# Substitutions in a minibinder against YabP

Our target was the sporulation protein YabP from Eubacteriales.

Target sequence: MAADERNREMPHTVILEGREKLSISGVVDVQSFDEDQVLLETVRGMLVVRGQGLHVERLQLEAGELIVEGEVGCLEYDDSVQPRGGFFSRLFGG

Starting binder sequence: SEEERIARGIEAFYRRALAMYRAGKSMDEILDWMEDEAEAAKNRRLKRLLYHVYLAFRRMLRALSQ

Predicted complex (target, then binder):
């Protein structure tokens, strides 16, 4: 049984403290992240987090947990977002 | 310099994960180690880059297991 099926049974929660600390459960995968944006797949859809100075404080994908810190500006569920090519292709591609 | 130290840290991280894979360690063991190492990094830029390497390596291992 794939790990993705176990993660799909997890509750999805989002806790935002002071617009500085964002704790998310039900995380299936992290598609990309940088200081302005975090794109992640959750059991309830694709979630885009936008802000400034964002960084991953803790990531435990086997537990479906993610903690992001920084200045959080926007959270948006956007099912039109498609998984991109692998990190590897962006690292070596033009 | 800080840039050189970060670059060496990234290289050591990847080489260690690959060595674990070549030694036959389980996917769970490798990925758990990588998550813990990245979480423990104190330099924020290094930590970010370690998490990027972790995600790429995780995708590779999952693809190979299918």
């Amino acid at each position: 049984m794939a790990a993705d099926e176990r993660n799909r049974e997890m509750p999805h929660t989002v806790i935002l403290e002071g617009r500085e600390k964002l704790s998310i459960s039900g995380v299936v995968d992290v598609q990309s992240f940088d200081e302005d944006q975090v794109l992640l797949e959750t059991v309830r859809g694709m979630l885009v987090v936008r802000g400034q100075g964002l960084h991953v404080e803790r990531l435990q994908l086997e537990a479906g947990e993610l903690i992001v810190e920084g200045e959080v500006g926007c959270l948006e569920y956007d099912d039109s977002v498609q998984p991109r090519g692998g990190f590897f292709s962006r690292l070596f591609g033009g | 310099s800080e840039e050189e130290r970060i670059a060496r840290g990234i290289e050591a991280f990847y080489r260690r994960a690959l060595a674990m894979y070549r030694a036959g360690k389980s996917m769970d063991e490798i990925l758990d180690w990588m998550e813990d190492e990245a979480e423990a990094a104190k330099n924020r830029r290094l930590k970010r880059l370690l998490y990027h390497v972790y995600l790429a390596f995780r995708r590779m291992l999952r693809a190979l297991s299918q």

Every structure and outcome here came from computational prediction, and none from measurement.

## R59L

With R59L, the binder was predicted to hold the target far less avidly. In the parent sequence, our best design at any given point, Arg59 on helix 3 formed a salt bridge with target Asp29 and a hydrogen bond to the backbone of target Val30. A leucine side chain could supply neither, which may be why the variant had no reliable placement.

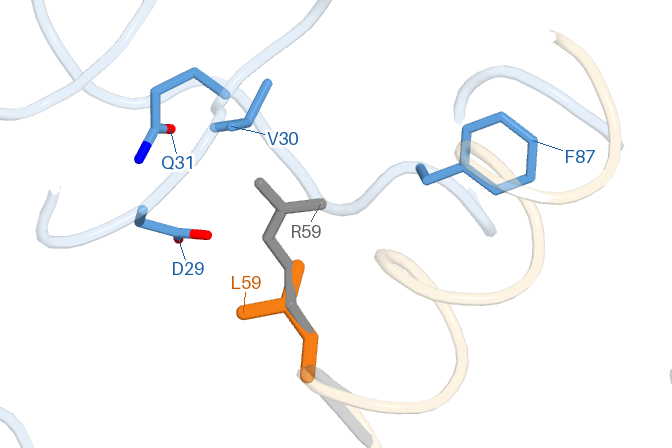
R59L laid onto the parent's pose, with the old side chain gray, the new one orange, and target Asp29, Val30 and Gln31 blue. Each close-up shows one of several predicted models, with close polar atoms joined by dashes; the text counts only contacts that most of the models share.

## R48V and R58N

Where R48V and R58N were made, both on helix 3, predicted affinity slipped. Binder Val48 still rested against target Phe33, as the arginine had. Binder Asn58, however, lost the salt bridge to target Asp29 and only grazed target Leu61. That made position 58 the likelier cause, though this round did not separate the two.

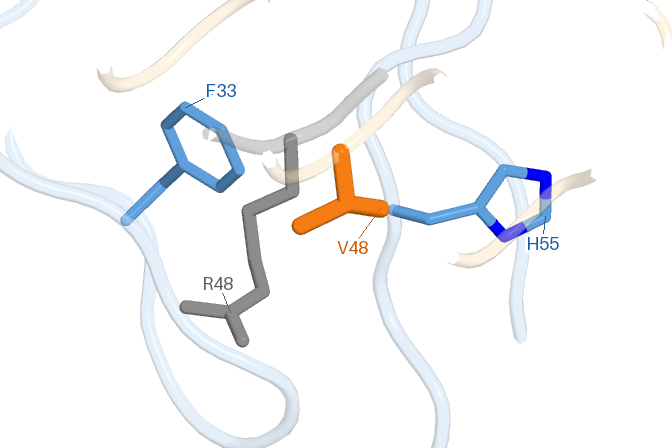
R48V beside target Phe33 and His55.

## H52N and R59G

Next came a binder carrying H52N and R59G, which fell far short of the parent sequence in predicted binding. His52, on binder helix 3, had touched target Phe33 and Phe87 and hydrogen-bonded to the Phe33 backbone. Glycine removed the binder's Arg59 side chain and may also have loosened the helix. No dependable complex emerged, and we could not apportion the loss.

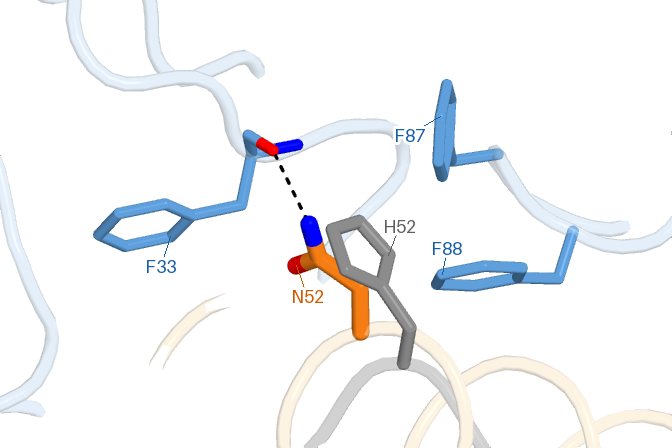
H52N with target Phe33, Phe87 and Phe88.

## Y54E and R58Y

Modelled binding after Y54E and R58Y was far weaker, with no trustworthy pose. Binder Tyr54 had lain against target Leu59 and Leu61, a greasy surface ill suited to glutamate. Meanwhile, tyrosine at binder position 58 took away the positive charge facing target Asp29. Either change could have been responsible.

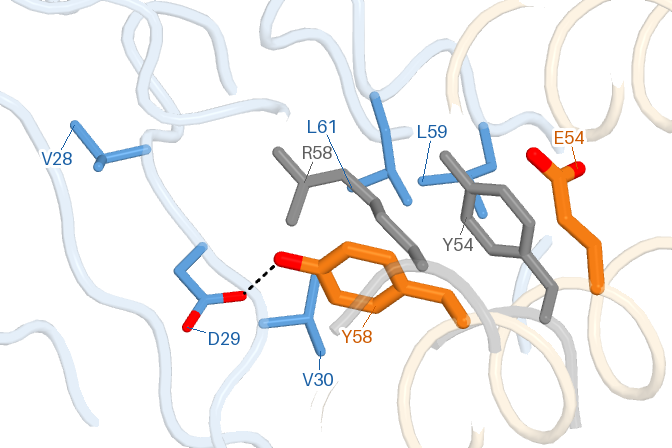
Y54E and R58Y near target Asp29, Leu59 and Leu61.

## K47N

K47N probably left the binder gripping far less tightly, according to the prediction. Binder Lys47 had reached from helix 3 to target Glu57, lying along it, pairing with its charge and hydrogen-bonding to its backbone. The shorter, neutral asparagine merely brushed target Val56, suggesting that reach and charge mattered here.

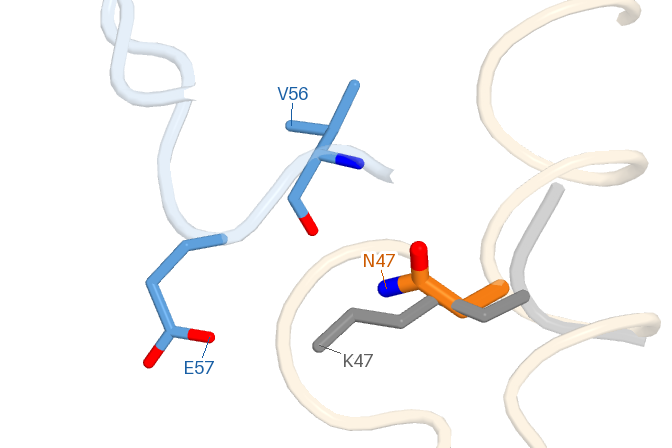
K47N beside target Val56 and Glu57.

## L55F

With L55F, the binder was expected to bind far less avidly. Binder Leu55 had nestled among target Val30, Phe33 and Leu59. Phenylalanine kept the hydrophobic character, but its larger, rigid ring may have fitted that space poorly. The pose was too uncertain to confirm this.

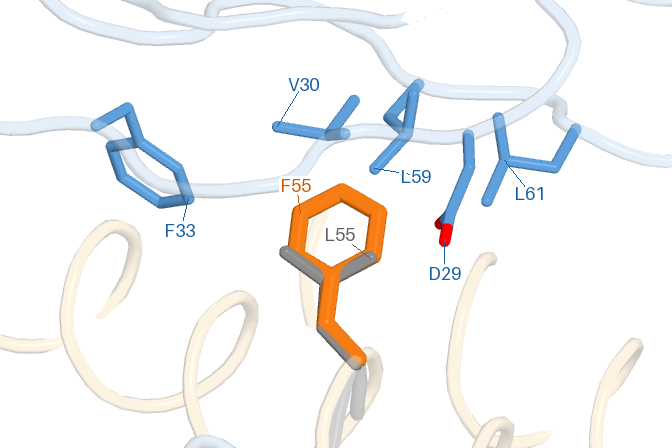
L55F overlaid on the parent's pose, among target Val30, Phe33 and Leu59.

## R62N

Where R62N was made, computed affinity dropped sharply and the binder's placement became uncertain. Yet Arg62, near the end of binder helix 3, had made no lasting contact with the target, so the contacts did not explain this result.

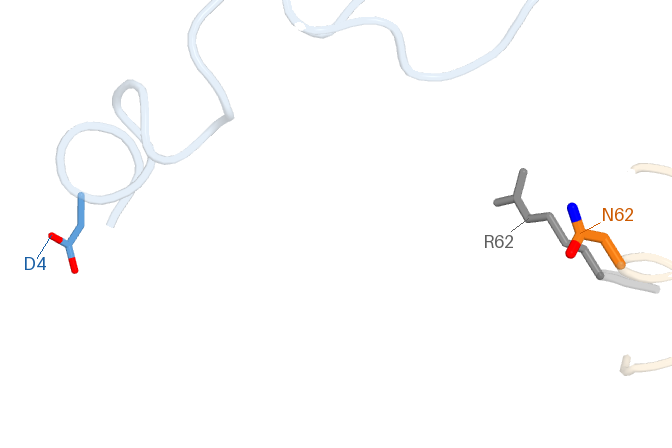
R62N with target Asp4.

## R59V

The binder carrying R59V badly underperformed the parent sequence in predicted binding and found no convincing pose. Like leucine, valine offered no polar group to replace the arginine's links to target Asp29 and the Val30 backbone.

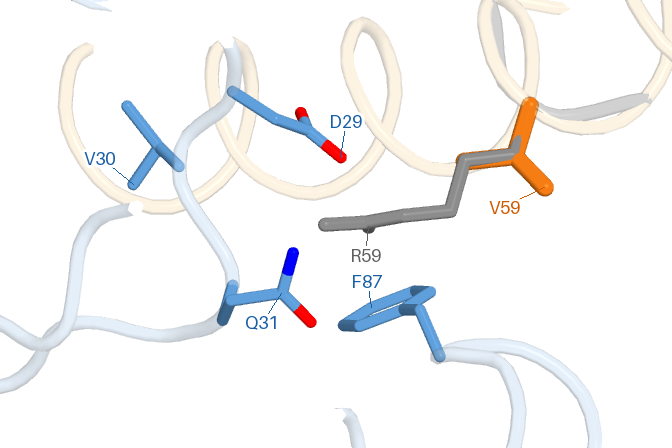
R59V laid onto the parent's pose, near target Asp29 and Val30.

## H52V

Predicted binding after H52V was much weaker. Whereas binder His52 had engaged target Phe33 and Phe87, valine kept no consistent hold on the target. Being hydrophobic was apparently not enough without the ring's reach or its hydrogen bond.

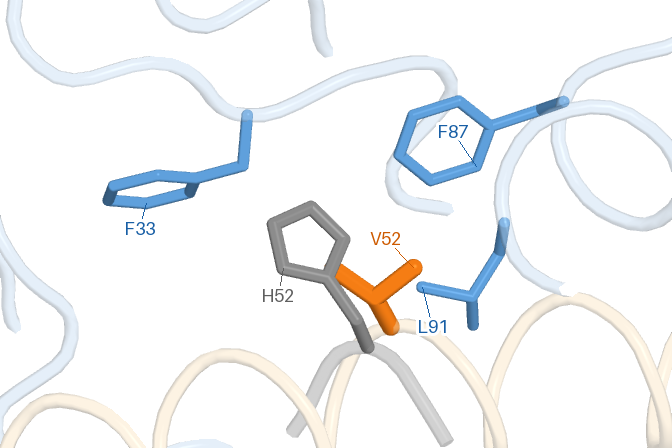
H52V with target Phe33, Phe87 and Leu91.

## D32N and L55D

Together, D32N and L55D probably left binding far looser, as modelled, with no settled pose. On binder helix 2, Asn32 removed a negative charge near target Glu62, which in principle should have eased repulsion. But binder Asp55 put a charge where leucine had met the target's hydrophobic patch. That seemed the likelier problem, though neither substitution was tested alone.

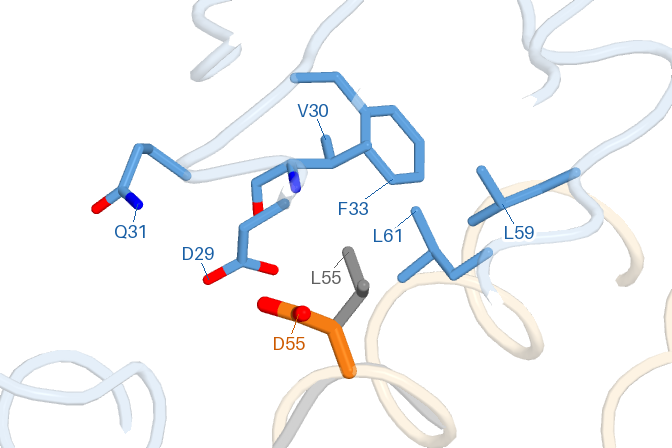
L55D overlaid on the parent's pose, facing target Val30, Phe33 and Leu59.

## R59N

With R59N, the binder was predicted to bind far less avidly and could not be placed reliably. Asparagine could make hydrogen bonds, but it lacked the length and charge with which arginine had reached target Asp29. Polarity alone seemed insufficient.

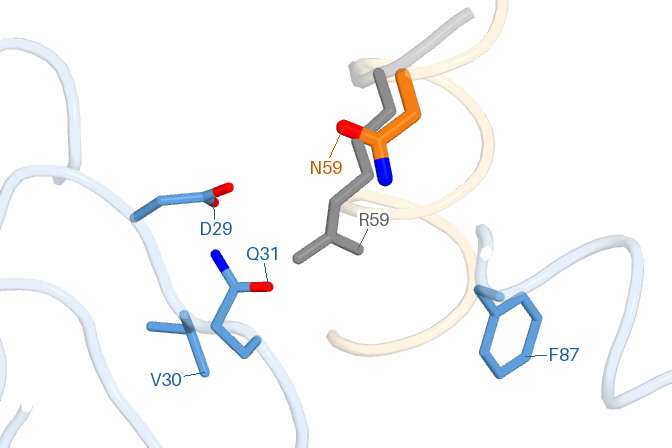
R59N laid onto the parent's pose, beside target Asp29, Val30 and Gln31.

## K47V

Where K47V was made, predicted affinity fell steeply and the pose was unresolved. Valine, like asparagine before it, was short and uncharged. Both results pointed to the value of binder Lys47 pairing with target Glu57.

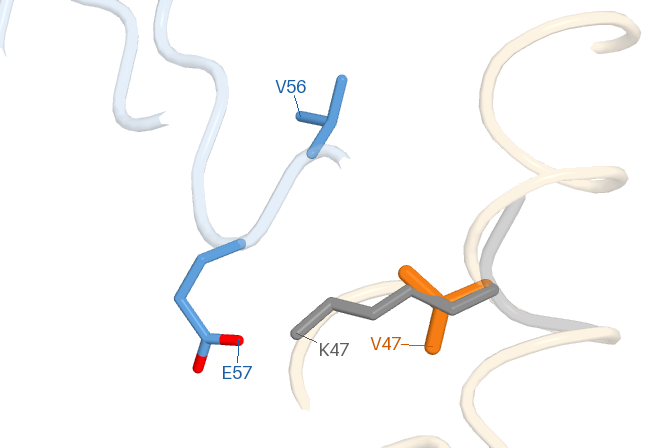
K47V overlaid on the parent's pose, with target Val56 and Glu57.

## R62I

This round's binder carried R62I, and it outperformed the parent sequence in predicted binding. Neither arginine nor isoleucine touched the target consistently, so the contacts explained this gain no better than the loss with asparagine. R62I was carried forward into a new parent sequence.

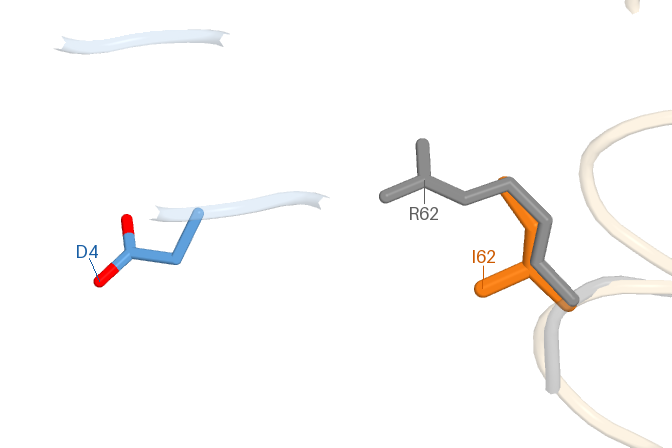
R62I with target Asp4.

## R58I

Computed binding after R58I was far weaker than that of the new parent sequence, and no credible pose emerged. Binder Arg58 had done two jobs, pairing with target Asp29 and leaning on target Leu61. Isoleucine could offer only hydrophobic contact. This single substitution supported the suspicion, raised by the earlier pairs, that the charge mattered.

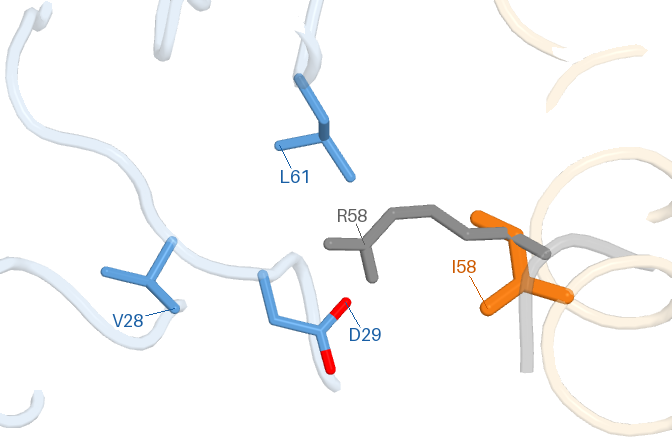
R58I laid onto the parent's pose, near target Val28, Asp29 and Leu61.

## Y51R

Y51R probably left the binder attached far less tightly, by the prediction. From the middle of helix 3, binder Tyr51 had contacted target Phe33, Val56, Arg58 and Leu59 and hydrogen-bonded to the Leu59 backbone. Arginine removed the ring and would have brought positive charge near target Arg58, plausibly explaining why the complex became uncertain.

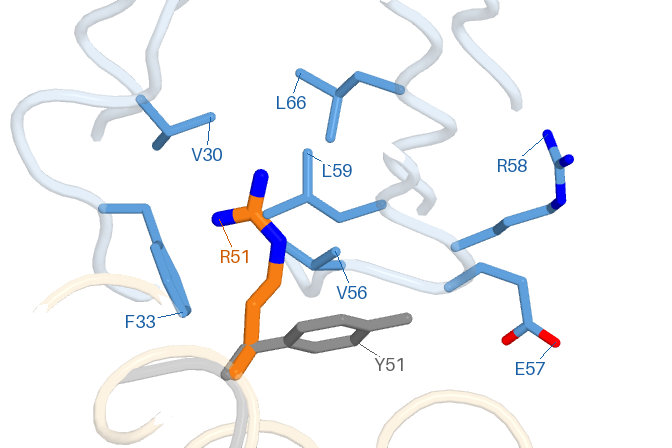
Y51R overlaid on the parent's pose, among target Phe33, Val56, Arg58 and Leu59.

## E35S

With E35S, the binder was predicted to bind more avidly. Glu35, on binder helix 2, had rested against target Gln60 and hydrogen-bonded to the backbone of target Leu61. Serine kept the Gln60 contact and bonded to the backbone of target Leu59 instead.

The neighbours changed too. Binder Leu31 now met target Glu62, binder Asp32 hydrogen-bonded to target Gln60, and binder Tyr54 bonded to the target's Leu61 backbone. A smaller, neutral side chain may have let helix 2 settle more snugly. E35S joined R62I in the parent sequence.

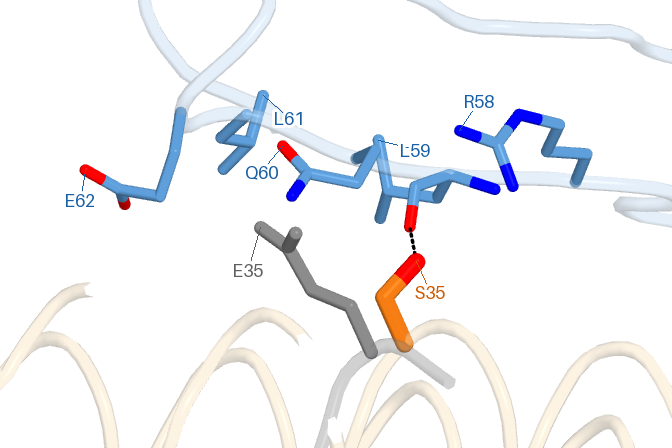
E35S alongside target Leu59, Gln60, Leu61 and Glu62.

## D28E

Where D28E was made, predicted affinity was roughly preserved. Asp28, on binder helix 2, had sat near the like charge of target Glu62. Glutamate kept the negative charge and made no persistent contact, apparently offering nothing new to hold the target. The parent sequence stayed as it was.

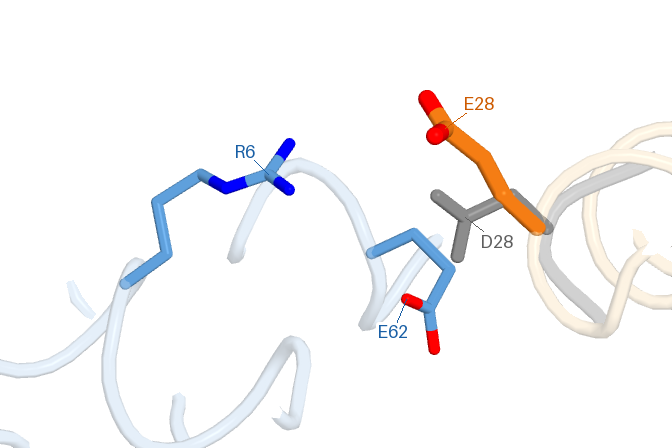
D28E with target Arg6 and Glu62.

## D28K and R48Q

The binder carrying D28K and R48Q surpassed the parent sequence in predicted binding. Binder Lys28 lay against target Glu62, replacing a like charge with an opposite one. Binder Gln48 gave up the arginine's salt bridge to target Glu35 but kept its contact with target Phe33, added target His55 and Val56, and hydrogen-bonded to the Val56 backbone.

Elsewhere, binder Arg58 and Arg59 gained hydrogen bonds to the backbones of target Val28 and Gln31, respectively. Binder Arg58 lost a salt bridge to target Glu62, and binder Lys47 retained only its salt bridge with target Glu57. Either substitution, or both, could have produced the gain, and both were kept.

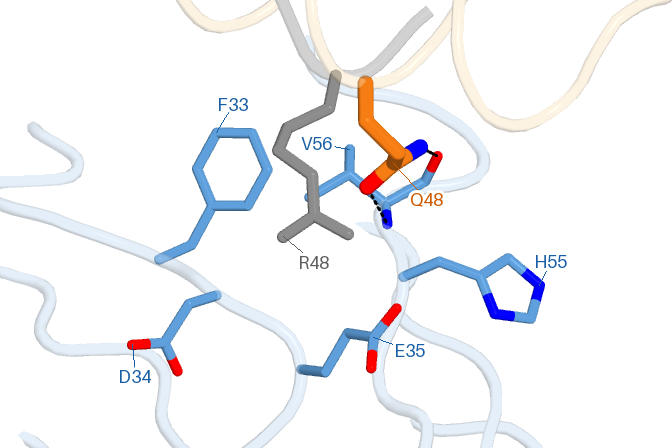
R48Q among target Phe33, Glu35, His55 and Val56.

## D28K, E35S, R48Q and R62I together

The best design overall carried these four substitutions. Its interface was confidently modelled, and its predicted binding was far better than that of the start.

Final binder sequence: SEEERIARGIEAFYRRALAMYRAGKSMKEILDWMSDEAEAAKNRRLKQLLYHVYLAFRRMLIALSQ

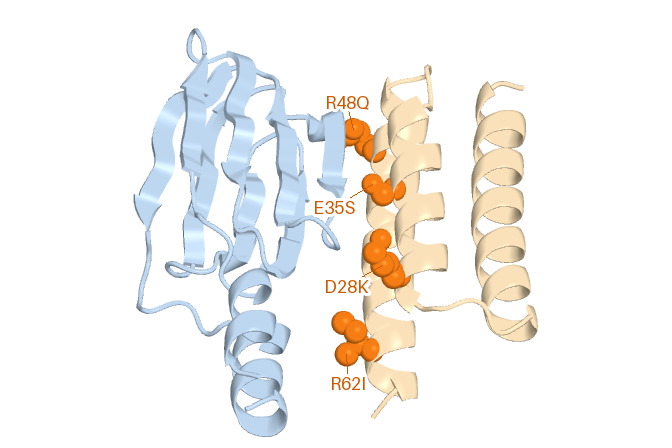
The whole final complex, with the target pale blue, the binder pale orange and the side chains that differ from the start as orange spheres.

So what did YabP want from a binder? The predictions favored a helix 3 that laid Tyr51, Tyr54 and Leu55 across the target's hydrophobic strand residues Val30, Phe33, Val56, Leu59 and Leu61, with binder His52 against target Phe33. Around that centre, they favored long, positive binder side chains: Lys47 for target Glu57, Arg58 for target Asp29, and Arg59 for the target backbone at Val30 and Gln31.

On helix 2, they preferred a small serine to glutamate at binder position 35. Binder Lys28 and Gln48 were favored as a pair, and Ile62 for reasons the contacts did not reveal. They argued against shortening or neutralizing binder positions 47, 58 and 59, putting charge into the hydrophobic centre, enlarging Leu55 to phenylalanine, giving up the His52 ring, or placing asparagine at position 62.